The starting design is an 80-residue minibinder that lays two helices against its target, an archaeal protein annotated as a cobalamin synthesis G N-terminal domain-containing protein.

Target sequence: MIDIFVLAQKSVAIAETVKKMLLESGFDSELVCSEKISCNSADEKVKSVYSAIRESFRAKKNIVAILPMGVVVRAIEPKKKTEDPWVVCIEENGRYVIPVLNGHRGANEFATLIAEGISAQVVITTSEEPHVDSE

Starting binder: HLHEEEEELKIEIKELLKKIRQVSQLMDKVMDENDENGPDSPEDEEKIQQLKDEYIRYVEEFMEKNDELEELRKERKKNQ

Folding the sequences together gives this model.
């Protein structure tokens, strides 16, 4: 099970796109939004997205978090590769997708899939050169 | 000029991506050791926290530099 977290209103459309593309690829997900934003597609609304991310991590659920990366990284408690879920962060404007935890155990694959679906750049798997668009 | 600034940014971005990969690899090693040796070494928890802080810093710097590169590319297109 994958939990998708949304903090800011501007990120709702990105989250809806991610949920749809994951379903089309055969993966179920839950959309968890801050109660402070309008998110009609939310499966759950929460008072603290930070706390909800921590709870999902402790419950060993895989995470796609559309939040400032520092908030996401600080919320998780990495301990063991084989027990910990994978975590992917999406920059709130949908420009960057960042595999945060367990890259070789799912995060790199899902970050690449998501980035292709929303036309974003993957931070870790793009390798040697910055992407220079020739047009 | 704008071309030189773009090339300098590409170099900085490349170095940041290398640092991001290095920090990620170190995190994986610490977590692999935890799988083998058991959890909850205070030294490993402290190391993971240090690596988290470095990862945040390098990724944020990368995004800032990559945004700057995109702005330079927009400026070059306006001048064509």
């Amino acid at each position: 099970m994958i939990d998708i977290f949304v903090l800011a209103q501007k990120s709702v459309a990105i989250a809806e796109t991610v949920k749809k593309m994951l379903l089309e690829s055969g993966f179920d997900s839950e959309l968890v939004c801050s109660e402070k934003i309008s998110c009609n597609s939310a499966d759950e609304k929460v008072k603290s997205v930070y706390s909800a991310i921590r709870e999902s991590f402790r419950a060993k659920k895989n995470i796609v978090a559309i939040l400032p990366m520092g908030v996401v990284v600080r919320a998780i408690e990495p301990k063991k590769k084989t027990e910990d879920p994978w975590v992917v962060c999406i920059e709130e404007n949908g420009r960057y997708v960042i595999p945060v935890l367990n890259g070789h155990r799912g995060a790199n694959e899902f970050a690449t899939l998501i980035a292709e679906g929303i036309s974003a750049q993957v931070v870790i798997t793009t390798s040697e050169e910055p992407h220079v668009d020739s047009e | 000029h704008l071309h030189e600034e773009e090339e300098e940014l590409k170099i900085e971005i490349k170095e940041l991506l290398k640092k991001i990969r290095q920090v990620s690899q170190l995190m994986d090693k610490v977590m692999d050791e935890n799988d083998e040796n058991g959890p909850d070494s205070p030294e490993d928890e402290e190391k993971i926290q240090q690596l988290k802080d470095e990862y945040i810093r390098y990724v944020e710097e990368f995004m800032e530099k990559n945004d700057e590169l995109e702005e330079l590319r927009k400026e070059r297109k306006k001048n064509q």

The binder's first helix uses M31, D32, N34 and D35 to hold a charged target loop running from P78 to D84. Its second helix crosses the target helix bearing M69, G70, V73 and R74, continues over the strand residue I98, and reaches target R95, Y96 and Q121 with N66 and D67.

The structures, and the effect of every sequence change, are inferred by computation rather than measured. Each mutant carries one substitution and is compared with the template, the best design so far, which is replaced only when a mutant improves on it.

We begin with R21→M in the first helix, where the arginine rests against target S127. Our model suggests that this substitution does not affect recognition of the target, so the template stays. The methionine lies against target T125, E128 and P130 instead. Both side chains are long and flexible, and one set of contacts seems to stand in for the other.

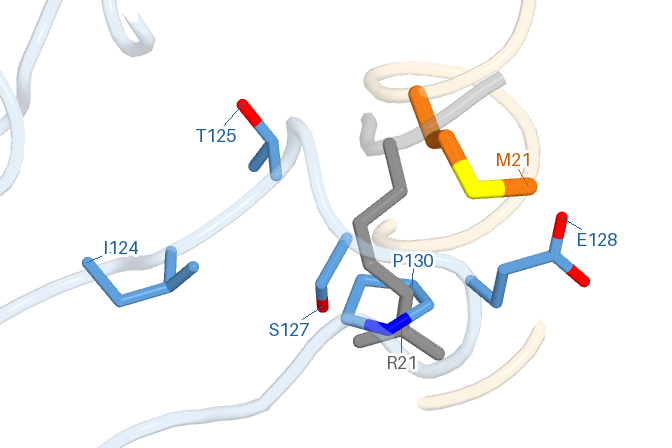
R21→M near target T125, S127, E128 and P130, with the old side chain in gray, the new one in orange and target residues in blue. Throughout, dashed lines are the polar contacts of just the one model drawn; only those that persist from model to model count as bonds in the text.

K77→F alters a lysine late in the binder's second helix that has no lasting contact with the target. When this mutant is modeled, the complex is essentially unaffected, and the lysine is kept. The phenylalanine finds no partner either. A hydrophobic ring generally helps only if it has a surface to bury itself against.

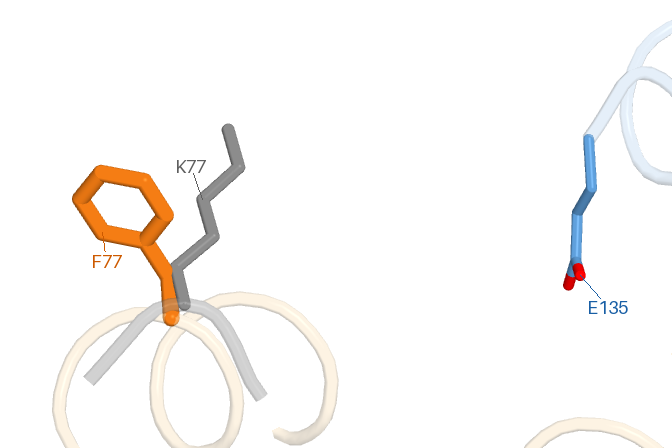
K77→F, shown with target E135.

One turn earlier, R73→H replaces a binder arginine that only grazes target D133. With this substitution, the target is expected to find the binder an unchanged partner, so the template stands. The histidine makes no consistent contact, which suggests that the arginine's brush with the acidic residue is worth little.

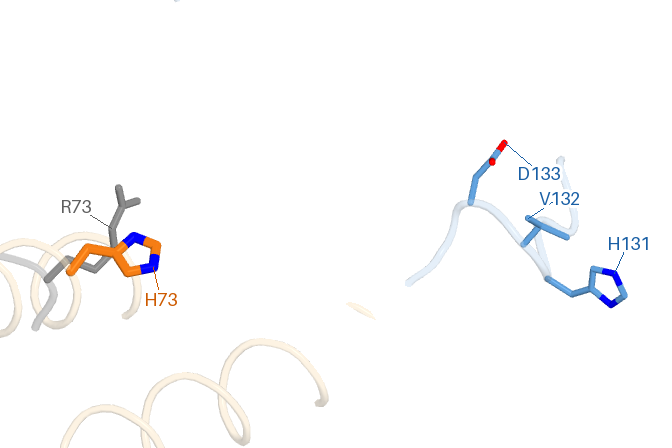
R73→H beside target H131, V132 and D133.

M63→Q puts an amide in place of a second-helix methionine that leans on target Y96. In the predictions, this mutant matches the template and is not adopted. The glutamine touches target M69, and binder E60 gains a salt bridge to target R74, while binder K52 and Y55 lose hydrogen bonds to the target backbone. These gains and losses may roughly cancel.

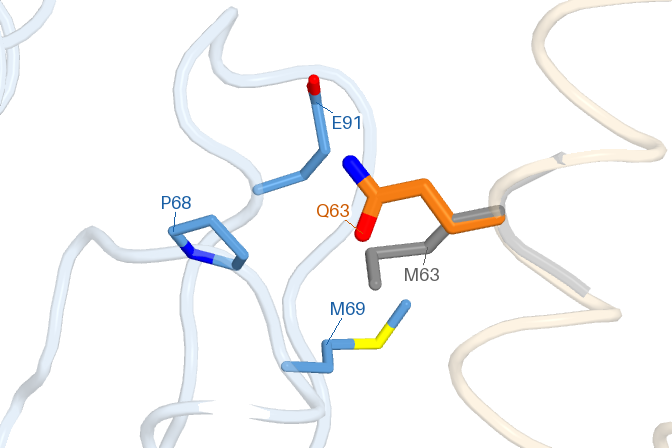
M63→Q with target P68, M69 and E91, the old binder overlaid on the new pose.

I56→Y changes an isoleucine in the middle of the second helix that fits against target M69, G70, V73 and R74. Predicted binding drops, and the isoleucine stays. The tyrosine reaches only M69 and G70, and in the first helix binder N34 and D35 each lose a hydrogen bond to the target loop. A compact, branched side chain probably fits this helical surface better than a long, flat ring, whose bulk may disturb the seating of the whole binder.

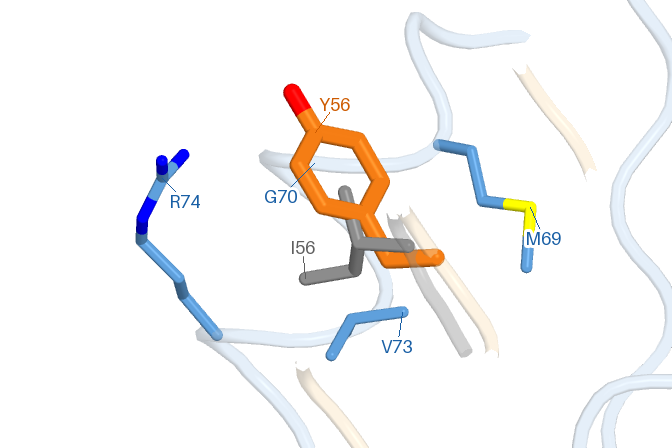
I56→Y against target M69, G70, V73 and R74.

D67→E adds one methylene to a binder aspartate that forms a salt bridge with target R95 and a hydrogen bond with target Y96. Taken on its own, it appears to disfavor binding in the model, and it is set aside. The glutamate makes the same two interactions, so the contacts do not explain the loss. Even a chemically conservative substitution needs checking.

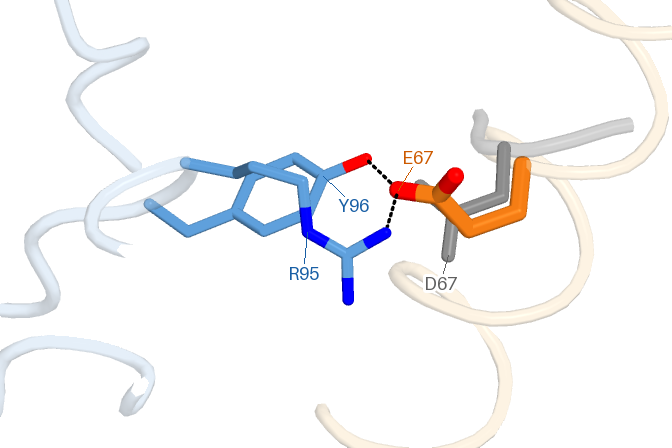
D67→E next to target R95 and Y96.

Y55→F removes the hydroxyl from a second-helix tyrosine that lies against target M69 and I98 and hydrogen-bonds to the backbone of target P99. Our model suggests that this enhances recognition of the target, and the mutant becomes the template. The phenylalanine gives up the hydrogen bond and the I98 contact, keeps M69, and adds target V73, V100 and T125. Binder R21 also gains a hydrogen bond to the backbone of target I124. The surroundings of the ring are largely nonpolar, and without a hydroxyl to satisfy it is probably free to settle among them. A hydrogen bond need not be worth the position it imposes.

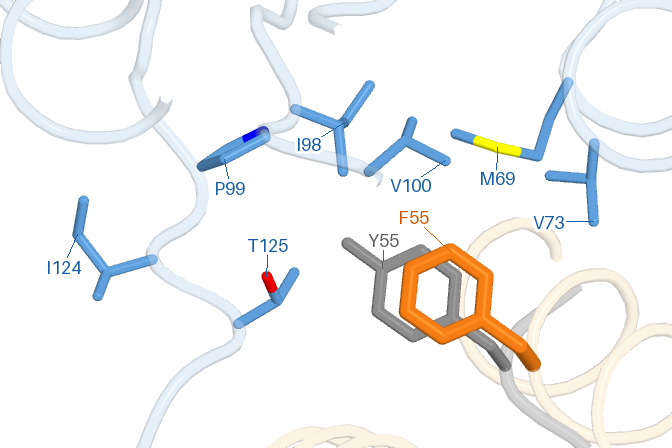
Y55→F among target M69, V73, I98, P99, V100 and T125.

V59→E, made on this F55 template, introduces a charge one turn further along, where the valine touches target M69 and I98. When it is modeled, the complex is destabilized, so the valine remains. The glutamate lies against target M69 and G70, and the binder shifts its pose: L17 meets target Y96 and V123, while R21 loses its hydrogen bonds to the backbone of target I124 and T126. The likely cause is the cost of stripping water from a carboxylate on a hydrophobic patch that offers no compensating charge.

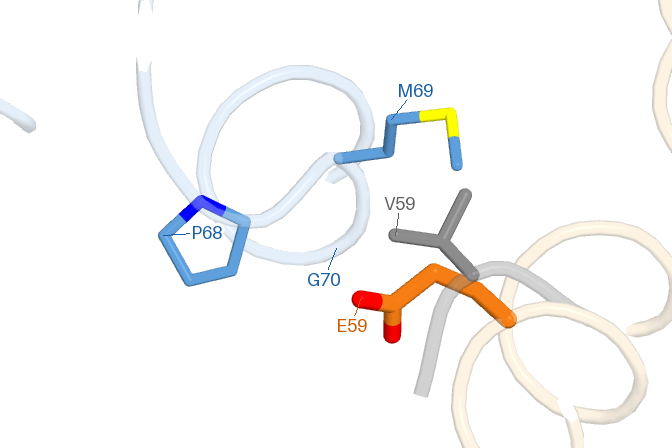
V59→E with target P68, M69 and G70, the old binder overlaid on the new pose.

R21→A shortens the binder arginine, which in the current template makes those two backbone hydrogen bonds and rests against target T125 and T126. The target is predicted to find this mutant neither a tighter nor a looser partner, and the template is kept. The alanine touches only T126, while binder F55 and F62 regain contact with target I98 and Y96. Since methionine is also tolerated here, the arginine's interactions seem dispensable, however convincing they look.

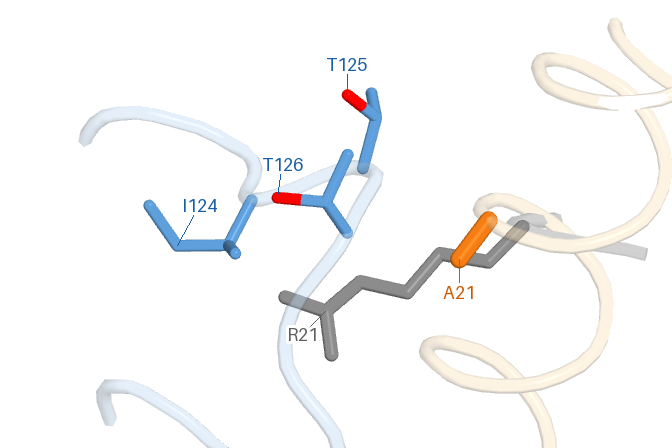
R21→A beside target I124, T125 and T126.

D67→Y exchanges the binder aspartate, still paired with target R95 and touching and hydrogen-bonding to Y96, for an aromatic residue. The mutant stands level with the template in the predictions and is not carried forward. The tyrosine only skims those two residues, the salt bridge is gone, and binder N66 loses its hydrogen bond to Y96. Compare the glutamate, which keeps the bridge yet fares worse than its own template. The charge pair evidently does not decide the outcome at this position.

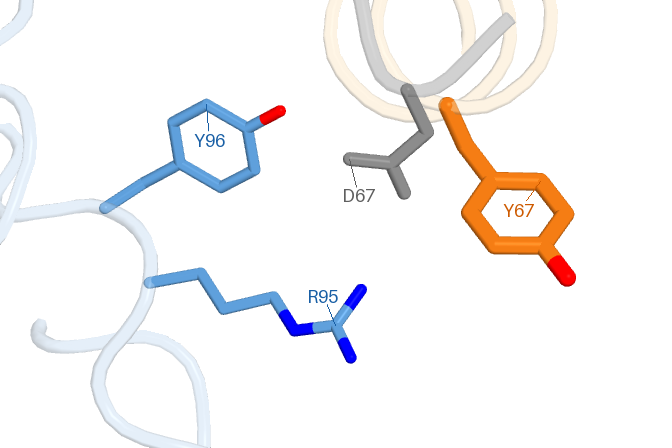
D67→Y next to target R95 and Y96.

K52→Q replaces a second-helix lysine that hydrogen-bonds to the backbone of target V73 and I76 and lies along V73 and P78. Computed binding stays level, and so does not displace the template. The glutamine retains only the contact with V73. Lysine's amino group suits backbone carbonyls at the end of a helix, but such bonds compete with water, which may be why losing them costs so little.

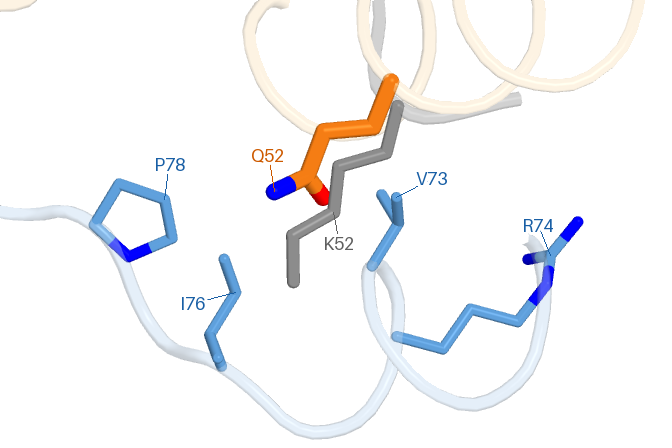
K52→Q near target V73, R74, I76 and P78.

D28→P places a proline within the first helix, where the aspartate sits against target K81. Taken alone, it is predicted to disfavor binding and is discarded. The proline hardly reaches K81. The substitution removes a negative charge near that lysine, and proline also lacks the amide hydrogen that a helix needs. Strain in the helix that holds the target loop is a plausible cause, though this mutant cannot separate the two effects.

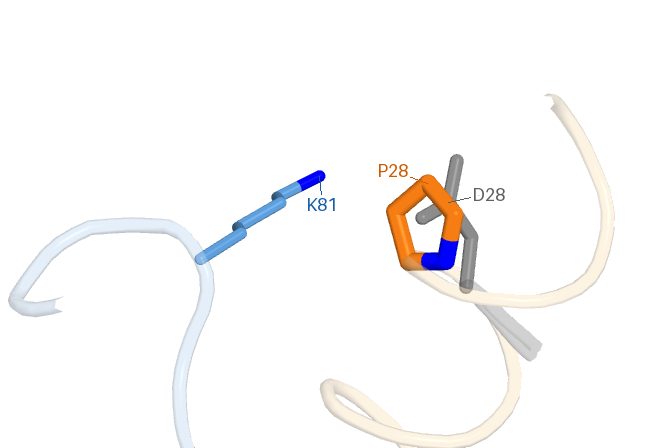
D28→P beside target K81.

K18→R swaps one positive residue for another at a first-helix position with no persistent target contact. Our model suggests that recognition of the target is unaffected, and the lysine is retained. The arginine makes no regular contact either, as we might expect when the charge is preserved and the target is out of reach.

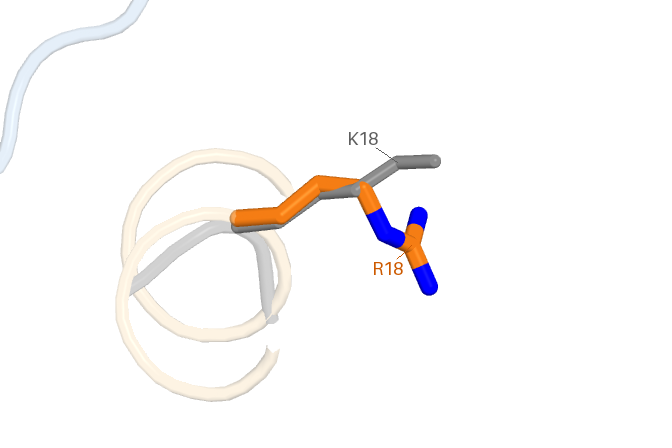
K18→R, with no target residue close enough to be drawn.

F62→Y adds a hydroxyl to a second-helix ring that rests on target V123. When it is modeled, the complex is about as stable as before, so the template holds. The tyrosine keeps the V123 contact and forms no hydrogen bond with the target. Unlike position 55, this site seems indifferent to the hydroxyl, perhaps because it can point toward solvent.

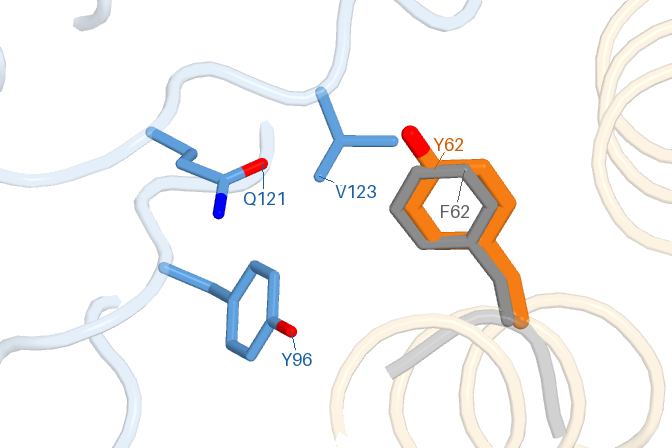
F62→Y with target Y96, Q121 and V123.

M31→W enlarges a first-helix methionine that, in this template, contacts target P78 and K79. The target is expected to find the resulting binder much the same partner, and the methionine stays. The tryptophan keeps P78 and trades K79 for target L101. There appears to be room for a larger hydrophobic group here, but no net reward for it.

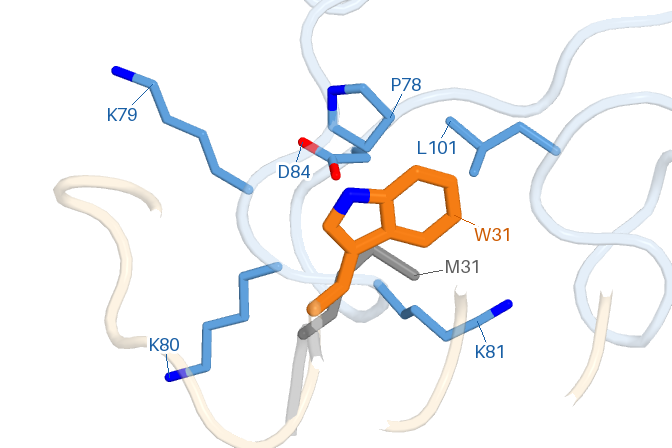
M31→W against target P78, K79, K80, K81, D84 and L101.

I48→M changes an isoleucine early in the second helix that makes only glancing contact with target P78 in the template. In the predictions this mutant outperforms the template and takes its place, carrying both F55 and M48. The methionine sits firmly against P78, and binder M31 gains contact with target D84, although binder V59 loses target I98. A longer, unbranched side chain can probably close a gap to the proline ring that isoleucine leaves open.

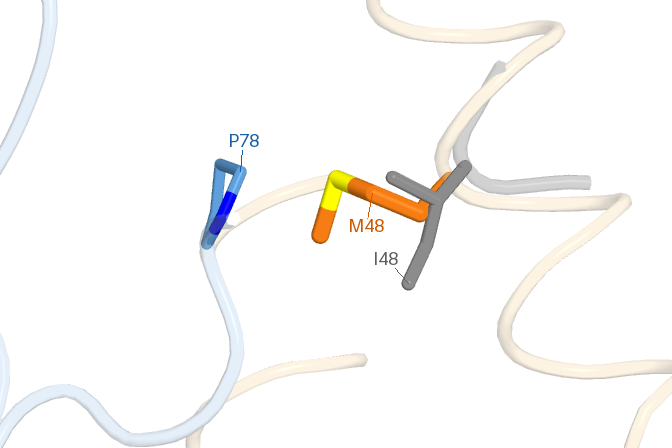
I48→M beside target P78.

P39→G loosens the loop between the binder's helices, at a proline that has no sustained target contact in this template. Predicted binding stays level, and the proline is kept. The glycine does not engage the target either, and binder D35 loses a close contact with target T82. The loop's rigidity at this position seems to matter little to the model.

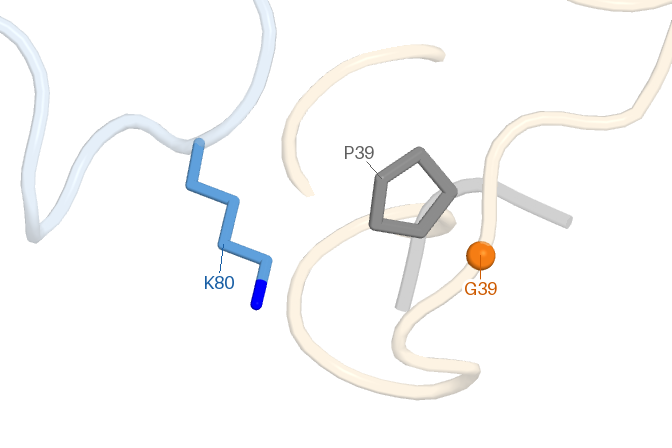
P39→G near target K80.

The best design overall combines Y55→F and I48→M. Its interface is predicted with confidence, and it is predicted to be a far better binder than the starting design.

Final binder: HLHEEEEELKIEIKELLKKIRQVSQLMDKVMDENDENGPDSPEDEEKMQQLKDEFIRYVEEFMEKNDELEELRKERKKNQ

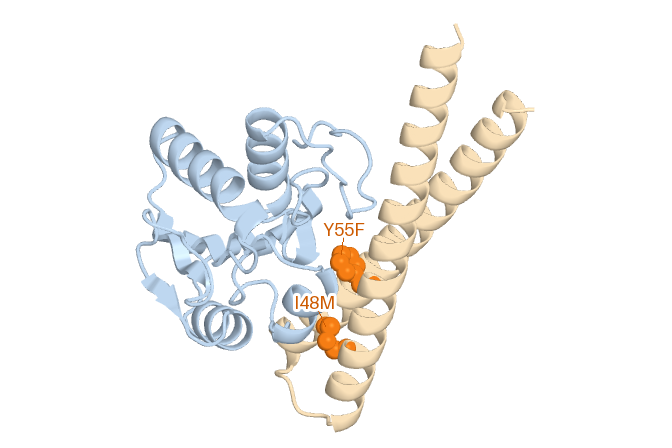
The final complex, with the target in pale blue, the binder in pale orange and the side chains that differ from the start as orange spheres.

For this target, the predictions favor well-fitted nonpolar side chains along the binder's second helix. Position 55 prefers phenylalanine to tyrosine, set among target M69, V73, V100 and T125. Position 48 prefers methionine, with the reach to cover target P78. Between them and the far end of the interface, isoleucine at 56 suits target G70, V73 and R74, and valine at 59 suits target M69.

Around this core, the favored design holds the target's P78 to D84 loop with a hydrophobic residue at 31, hydrogen bonds from N34 and D35, and salt bridges from binder D32 to target K81 and binder E45 to target K79. Those four polar binder residues are never varied, so their individual worth is unknown. Positions 21, 52, 62 and 63 touch the target but tolerate the alternatives tried, while substitutions at 18, 39, 73 and 77, which make little or no contact, bring no gain.

The predictions argue against a bulky ring at 56, a negative charge at 59, proline within the first helix at 28, and, for reasons the contacts leave unclear, glutamate at 67. They reward close nonpolar fit more consistently than any single hydrogen bond or salt bridge.